# Nanobody designs against a Tsi6 domain-containing protein

Target, a Tsi6 domain-containing protein (possibly a single domain of it): MIKLNNLSTDLKHVTVEYLDIVNYEIARENICGYIFLLSRLSKDAEPTEKMQMESKVQDLIYYRDNLQIEDKDNIQKVLNTLIPEYQAEQNNQTAKKN

Starting nanobody, numbered sequentially like the target: QVQLVESGGGLVQTGGSLRLSCAASGRTFLIQAMGWFRQAPGKEREFVSSIQWIFEITFYANSVKGRFTISRDNAKNTVYLQMNSLKAEDTAVYYCAAAFSLRGPPDSPESYDYWGQGTQVTVSS

Modelled complex:
Amino acid sequence: MIKLNNLSTDLKHVTVEYLDIVNYEIARENICGYIFLLSRLSKDAEPTEKMQMESKVQDLIYYRDNLQIEDKDNIQKVLNTLIPEYQAEQNNQTAKKN
Amino acid sequence: QVQLVESGGGLVQTGGSLRLSCAASGRTFLIQAMGWFRQAPGKEREFVSSIQWIFEITFYANSVKGRFTISRDNAKNTVYLQMNSLKAEDTAVYYCAAAFSLRGPPDSPESYDYWGQGTQVTVSS
């Protein structure tokens, strides 16, 4: 298993600023949204893709539950990589409905 | 669902460098990790390196640590393997692989769901 054991494992004495709190809340909110989106999509997906989406949902739950407010680098990676991926999939689903 | 296309292989002298690329296309939002494996004639496929997609956590085989660097391009769904200080024993077909789950070991081929066709790397004296 590719493990997330290194996620936020050594964060000694990190100072937390107001902007860090805002970014943390944005990251967690968007992870929750992505979990909800993929959970909904998986219900109608073909069996193989359903399993893949459900696996990603479990990984997203782990990210949400283990991302620490002090981990500025990983919060930034959520903002810069995961959130755009989520937004692109939201837009793709909106385009399909139109 | 996902297609992986390797490039950058070739012939190089000992001590030289090559940079491999692997471009992913299709339903790439399901990719959780990408990696490189290699297979020399008469040998089993061997783990080289992998990278987790979101948090960029990297893994390397001991035989390549310090010489090879894996990286990704956020905008292009592409991973790279920079291979420096190449040795004759690095000669192999290099395969790109993608995993849709972080549950398997990064160094096991069974952890990966899609594979490229491979690119030949030959290191001559």
């Amino acid at each position: 298993m590719i493990k997330l054991n290194n996620l936020s494992t050594d964060l000694k004495h990190v100072t937390v600023e107001y902007l860090d709190i805002v970014n943390y809340e944005i990251a967690r909110e968007n992870i929750c949204g992505y979990i909800f989106l993929l959970s909904r999509l998986s219900k109608d997906a073909e069996p193989t893709e359903k399993m893949q989406m459900e696996s990603k949902v479990q990984d997203l739950i782990y990210y949400r539950d283990n991302l620490q407010i002090e981990d500025k680098d990983n919060i930034q990676k959520v903002l810069n990589t995961l959130i755009p991926e989520y937004q692109a999939e939201q837009n793709n689903q909106t385009a399909k409905k139109n | 669902q996902v297609q992986l296309v390797e490039s950058g292989g070739g012939l190089v002298q000992t001590g030289g460098s090559l940079r491999l690329s692997c471009a992913a296309s299709g339903r790439t939002f399901l990719i959780q990790a990408m990696g490189w494996f290699r297979q020399a004639p008469g040998k089993e496929r061997e783990f080289v390196s992998s990278i987790q997609w979101i948090f960029e956590i990297t893994f390397y085989a001991n035989s390549v640590k310090g010489r090879f660097t894996i990286s990704r391009d956020n905008a292009k769904n592409t991973v790279y393997l920079q291979m420096n200080s190449l040795k004759a024993e690095d000669t192999a077909v290099y395969y790109c692989a993608a995993a849709f789950s972080l549950r398997g070991p990064p160094d096991s081929p069974e952890s990966y769901d899609y594979w490229g066709q491979g690119t030949q790397v030959t290191v001559s004296s």

Nothing here has been assayed: all structures and effects on binding are model predictions.

## 1. Positions 55, 100 and 101

With F to L at position 55, F to L at 100 and S to R at 101, the binder is predicted to grip the target far less tightly than the reference (the best design so far, here the starting nanobody). In the reference, binder F55 in CDR2 lies against target L7, Y63, N74, K77 and V78. In CDR3, F100 meets target Q52 and S101 hydrogen-bonds to target S55. The variant has no reliable placement, and the loss cannot be assigned to one mutation.

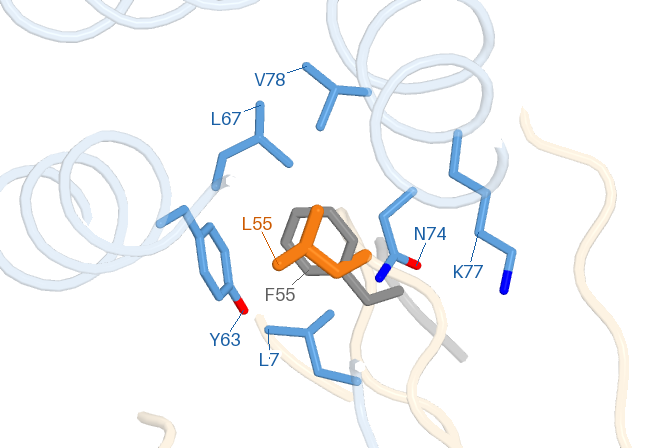
F to L at position 55 near target L7, Y63, N74, K77 and V78, with the old side chain gray, the new one orange and target residues blue. Throughout, dashed lines are the polar contacts of just the one model drawn; some don't hold up in repeat predictions, and the text doesn't count them.

## 2. Position 106

For P to A at position 106, predicted binding is essentially unchanged. Either side chain at this CDR3 position touches target I2, so the proline ring seems dispensable. Binder F100 gains a backbone hydrogen bond to target S55, without evident benefit. The reference keeps P106.

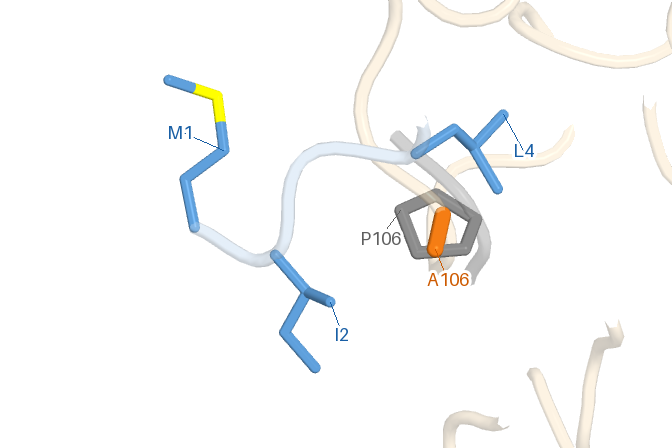
P to A at position 106, beside target M1, I2 and L4.

## 3. Position 53

Predicted affinity after W to T at position 53 stands below that of the reference. Binder W53 in CDR2 only grazes target T81 and E85, yet the variant cannot be placed with confidence. Such light contacts explain little, and W53 stays.

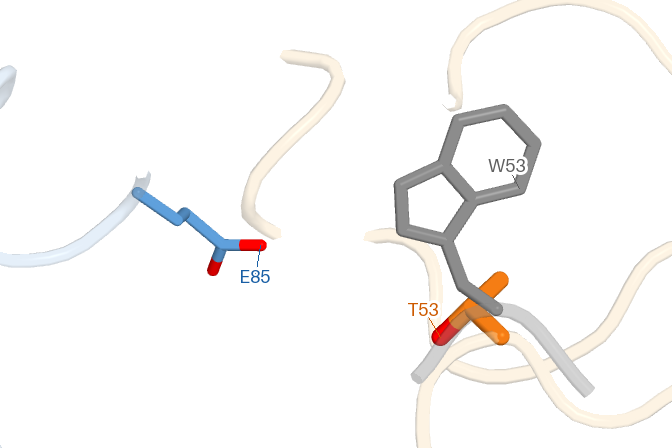
W to T at position 53, near target E85.

## 4. Positions 55, 103 and 106

The variant with F to Y at position 55, R to Y at 103 and P to I at 106 is expected to bind far less avidly than the reference. Binder F55 sits among largely nonpolar target groups, while R103 and P106 touch target M1 and I2. No dependable complex emerges. A tyrosine hydroxyl may be hard to accommodate at 55, but any of the mutations could be responsible.

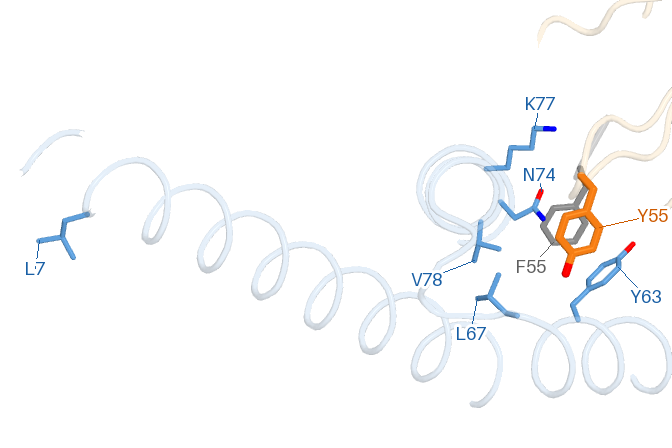
F to Y at position 55, among target L7, Y63, N74, K77 and V78.

## 5. Positions 53 and 100

With W to I at position 53 and F to W at 100, the binder is predicted to bind more strongly. Binder I53 just brushes target T81. W100 reaches target M51 and S55 as well as Q52, and binder Y114 gains a hydrogen bond to target Q52. Binder L30 loses target M53, and binder I54 loses target T81. The broader ring may cover the helix better, though the credit cannot be divided. Both mutations enter the reference.

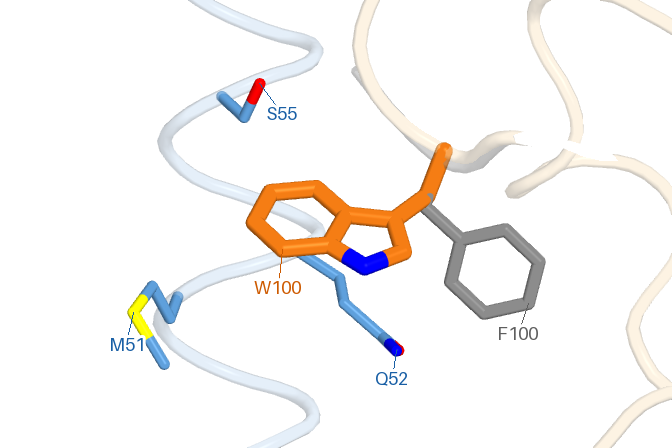
F to W at position 100, against target M51, Q52 and S55.

## 6. Positions 54, 55 and 101

The form with I to L at position 54, F to Y at 55 and S to I at 101 is predicted to hold the target far less tightly. In the reference, binder I54 rests on target L82, F55 lies by target Y63 and V78, and S101 skims target S55. The variant's position is uncertain. Reshaping adjacent CDR2 side chains may spoil their fit, but no mutation is isolated.

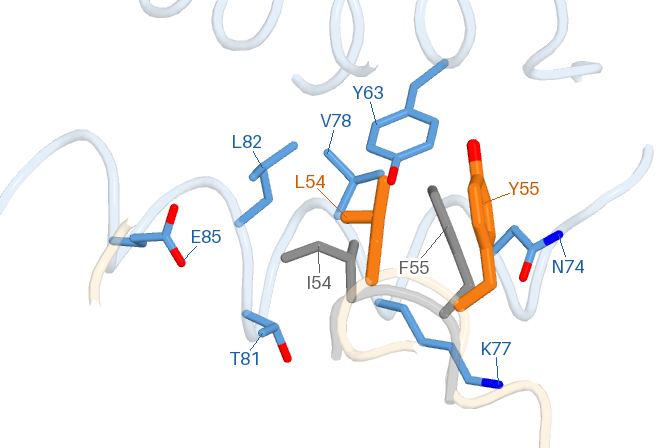
F to Y at position 55 and I to L at 54, laid onto the earlier design's pose near target Y63, V78, T81 and L82.

## 7. Position 55

For F to L at position 55 alone, computed binding deteriorates. Binder L55 keeps target Y63, N74 and the backbone hydrogen bond to K77, and picks up L7, but no longer lies against K77 or V78. Elsewhere, binder L30 gains target E49 and M53, and binder I54 gains target Y63. In this background the smaller side chain probably fills the site less well, and F55 stays.

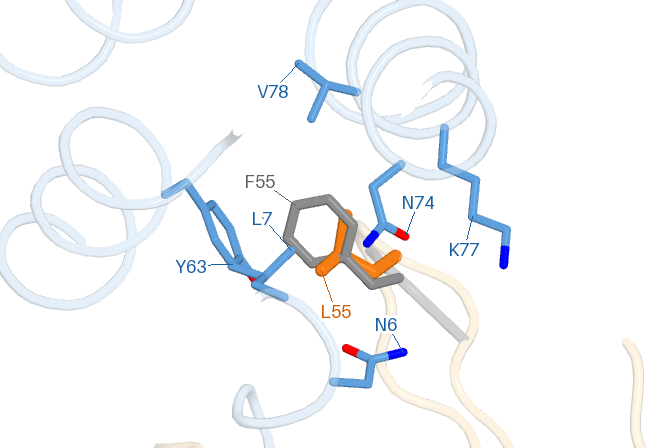
F to L at position 55, by target L7, Y63, N74, K77 and V78.

## 8. Position 100

Predicted affinity after W to N at position 100 falls far below the reference's. Binder W100 covers target M51, Q52 and S55, whereas asparagine yields no trustworthy pose. A small polar amide probably cannot replace an aromatic face against this helix.

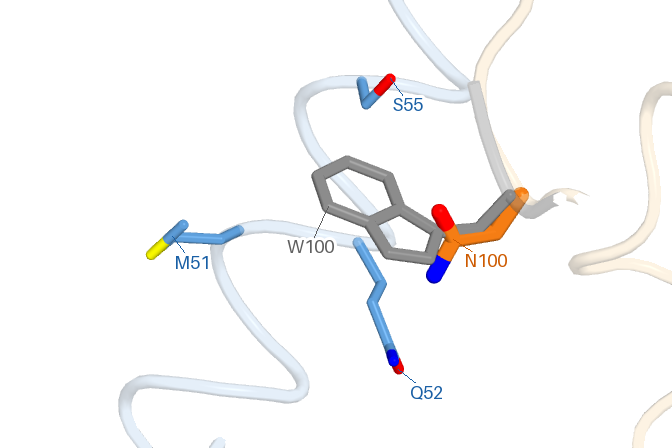
W to N at position 100, beside target M51, Q52 and S55.

## 9. Positions 54, 102 and 114

The variant with I to L at position 54, L to Y at 102 and Y to N at 114 is expected to bind far less avidly. In the reference, binder I54 meets target L82, L102 lightly touches target D59 and Y63, and Y114 hydrogen-bonds to target Q52. The variant is not placed reliably. Design 6 also contains L54, but neither design tests it alone.

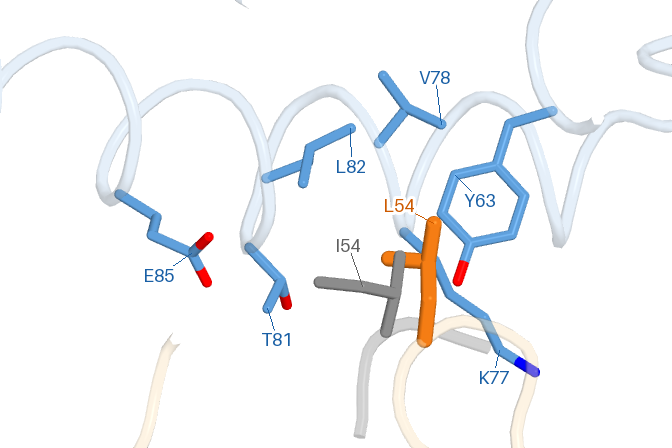
I to L at position 54, near target Y63, T81 and L82.

## 10. Positions 27 and 103

With R to F at position 27 and R to S at 103, binding is predicted to be far weaker. Binder R27 in CDR1 forms a salt bridge with target E49, although it also lies near the like charge of target K96. Binder R103 only grazes target S55. No clear pose remains. Phenylalanine cannot pair with glutamate, a plausible cause, but the second mutation may matter too.

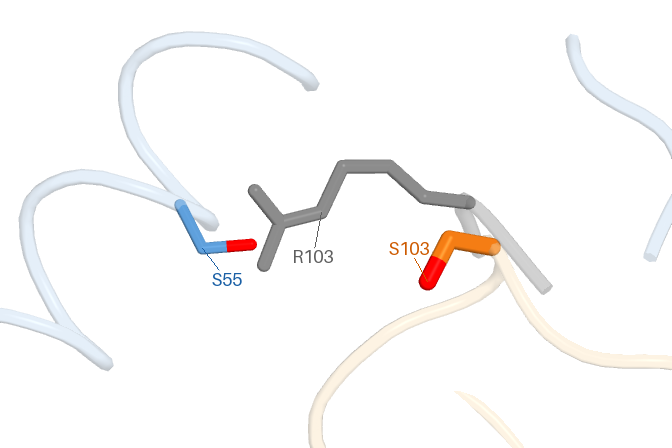
R to S at position 103, near target S55.

## 11. Position 103

The form with R to Y at position 103 alone is modelled to grip far less tightly, and has no dependable placement. Binder R103's faint contact with target S55 does not account for this. Its positive charge may matter near acidic target D59, which would fit designs 4 and 10 as well.

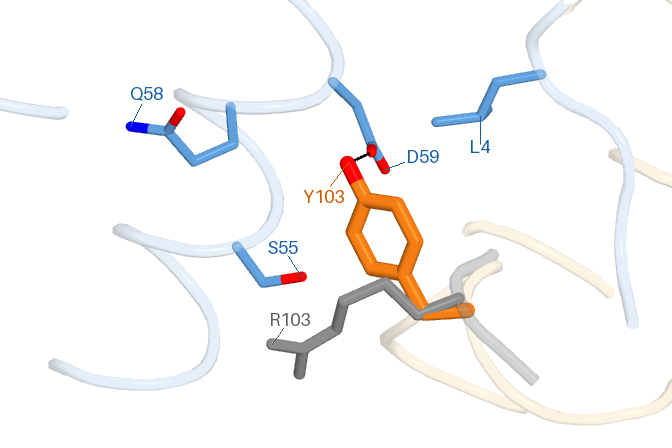
R to Y at position 103, with target L4, S55, Q58 and D59.

## 12. Positions 29, 55 and 100

For F to L at position 29, F to P at 55 and W to F at 100, predicted binding deteriorates sharply. In the reference, binder F29 in CDR1 lies against target E85 and E89, and its backbone hydrogen-bonds to target K56. Binder F55 and W100 occupy their sites by target Y63 and Q52. The variant cannot be placed confidently. Proline restricts the backbone and could distort CDR2, but the individual effects are unknown.

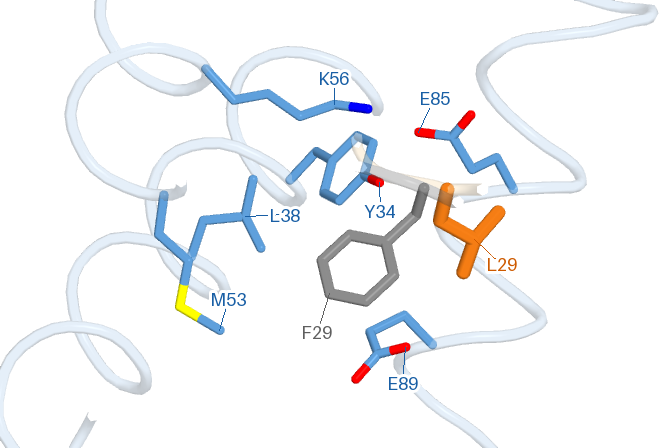
F to L at position 29, laid onto the earlier design's pose near target L38, M53, K56, E85 and E89.

## 13. Positions 30 and 101

Computed affinity after L to G at position 30 and S to D at 101 stands far below the reference's. Binder L30 touches target Q52 and S101 skims target S55, while the variant has no reliable pose. Glycine removes a nonpolar side chain from CDR1, and aspartate brings negative charge near target D59. Either could be costly.

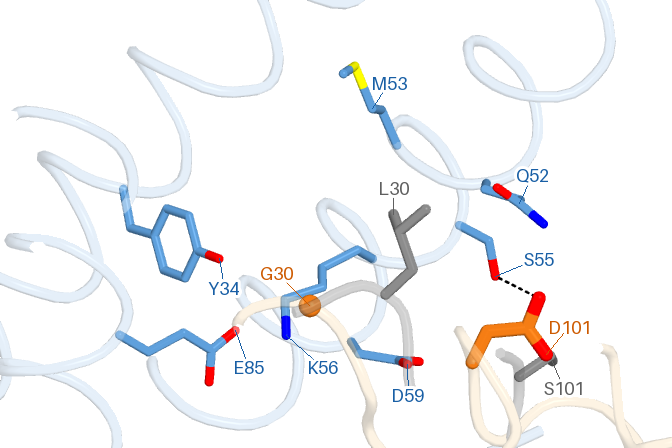
L to G at position 30 and S to D at 101, near target Q52, M53, S55 and D59.

## 14. Position 113

The variant with D to G at position 113 is predicted to bind more avidly than the reference. Neither residue at this CDR3 position touches the target consistently, so contacts do not explain the gain. Altered loop flexibility or the loss of a negative charge might. G113 is carried forward.

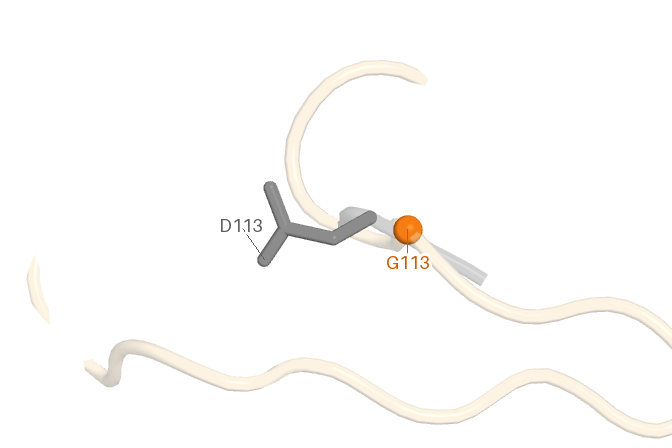
D to G at position 113, with no target residue close enough to be drawn.

## 15. Position 54

With I to S at position 54, the binder is predicted to bind far more weakly. Binder I54 rests on target L82, and the serine variant finds no convincing pose. A small polar group probably leaves this hydrophobic spot uncovered. The designs with L54 hint that shape matters too, though they carry other mutations.

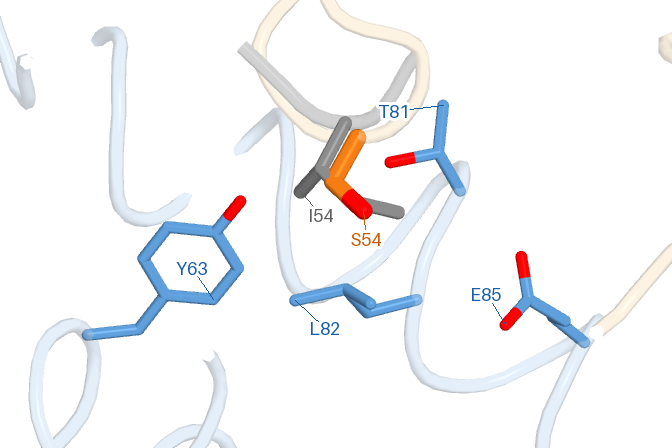
I to S at position 54, near target Y63, T81, L82 and E85.

## 16. Position 55

The form with F to R at position 55 is expected to grip far less tightly. Binder F55 touches target L4, Y63, N74, K77 and V78, whereas R55 keeps only Y63 and the backbone hydrogen bond to K77. Binder R103 also loses target I2. New contacts from binder L30, I54 and W100 do not compensate. A positive charge probably suits neither the nonpolar surroundings nor the neighbouring lysine.

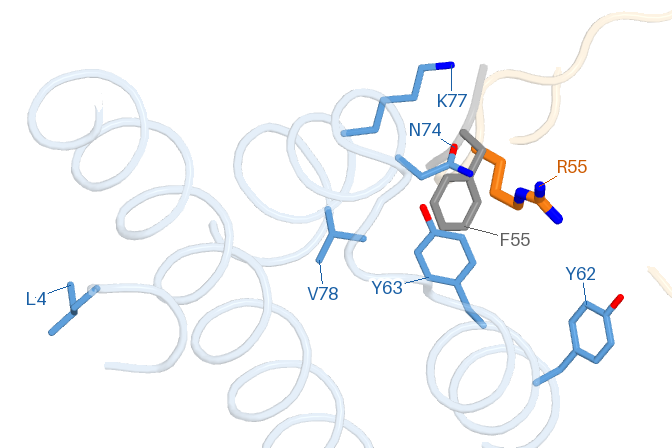
R in place of F at position 55, among target L4, Y63, N74, K77 and V78.

## 17. Position 100

For W to F at position 100, predicted binding improves. Binder F100 keeps target Q52, gives up side-chain contact with M51 and S55, and gains a backbone hydrogen bond to S55. Binder L30 regains target M53, while Y114 loses its hydrogen bond to target Q52. The smaller ring may let the loops settle better in this background, which suggests that tryptophan need not have driven the gain in design 5. The reference returns to F100, keeping I53 and G113.

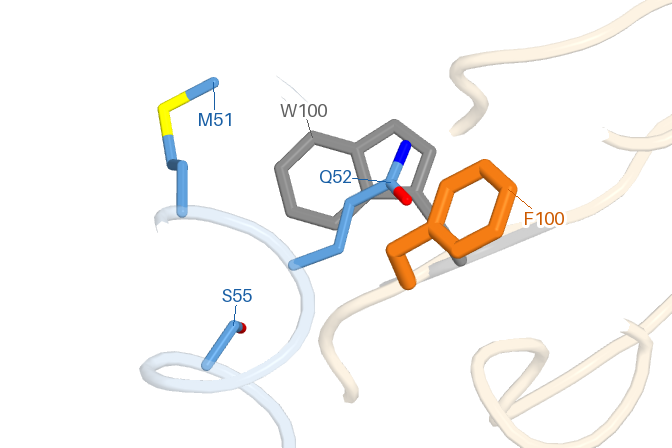
W to F at position 100, against target M51, Q52 and S55.

## 18. Position 29

Modelled affinity after F to H at position 29 lies far below the reference's. Binder F29 lies against target L38, E85 and E89, with its backbone bonded to target K56. Histidine gives no reliable complex. Despite the nearby glutamates, the site seems to prefer a large nonpolar ring, which can cover the leucine and the glutamates' carbon chains.

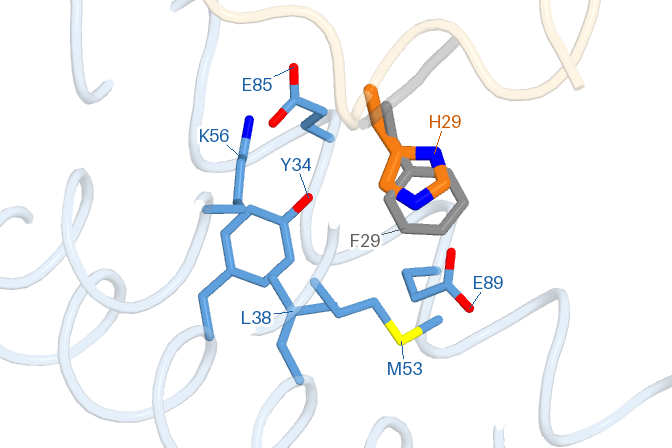
F to H at position 29, among target L38, M53, K56, E85 and E89.

## 19. Positions 34, 55 and 57

The variant with M to V at position 34, F to L at 55 and I to T at 57 is predicted to bind more avidly than the reference. Binder position 34 has no steady target contact before or after. L55 keeps only target Y63 and N74, and T57 loses the contact I57 made with target L4. Binder L102 also leaves target I2. In exchange, binder F29 gains target M53, I54 gains target Y63, and E56 meets target K77.

Since L55 alone is unfavorable in design 7, its effect may depend on the surrounding residues, or the other mutations may outweigh it. All three are carried forward.

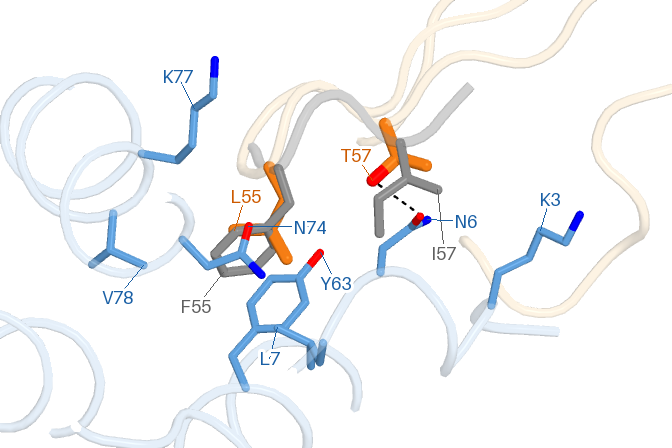
F to L at position 55 and I to T at 57, near target L7, Y63, N74 and K77.

## The best design and what the target favors

Design 19 is the best overall, with a confidently modelled interface and far better predicted binding than the start. It carries V34, I53, L55, T57 and G113.

Final sequence: QVQLVESGGGLVQTGGSLRLSCAASGRTFLIQAVGWFRQAPGKEREFVSSIQIILETTFYANSVKGRFTISRDNAKNTVYLQMNSLKAEDTAVYYCAAAFSLRGPPDSPESYGYWGQGTQVTVSS

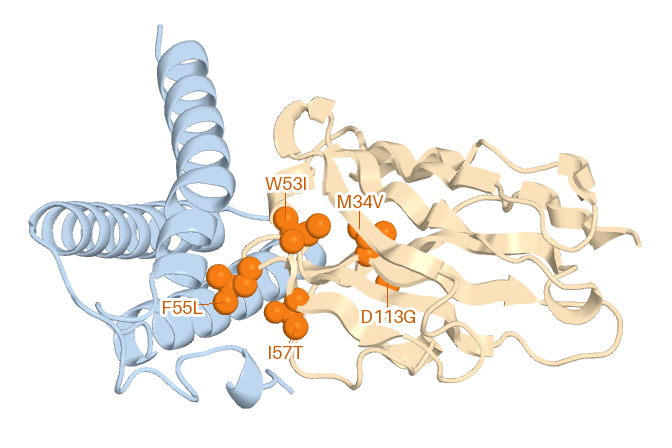
The whole final complex, with the target pale blue, the binder pale orange and side chains that differ from the start as orange spheres.

The predictions favor nonpolar side chains laid against the target's helices. In CDR1, binder F29 covers target L38, M53, E85 and E89, and binder L30 lies along target E49, Q52 and M53. In CDR2, binder I54 covers target Y63 and L82, while position 55 takes a hydrophobic residue by target Y63 and N74: phenylalanine, or leucine in the final combination. In CDR3, position 100 favors an aromatic ring against target Q52, with phenylalanine preferred in the direct comparison.

Polar pairs complete the final model. Binder R27, E56 and R103 form salt bridges with target E49, K77 and D59 respectively, and binder S101 hydrogen-bonds to target S55. Of these, only R103 is tested alone. Away from the interface, glycine is favored over aspartate at binder position 113.

The predictions argue against polar or charged replacements at binder positions 29, 54, 55 and 100, against threonine at 53, and against tyrosine in place of R103.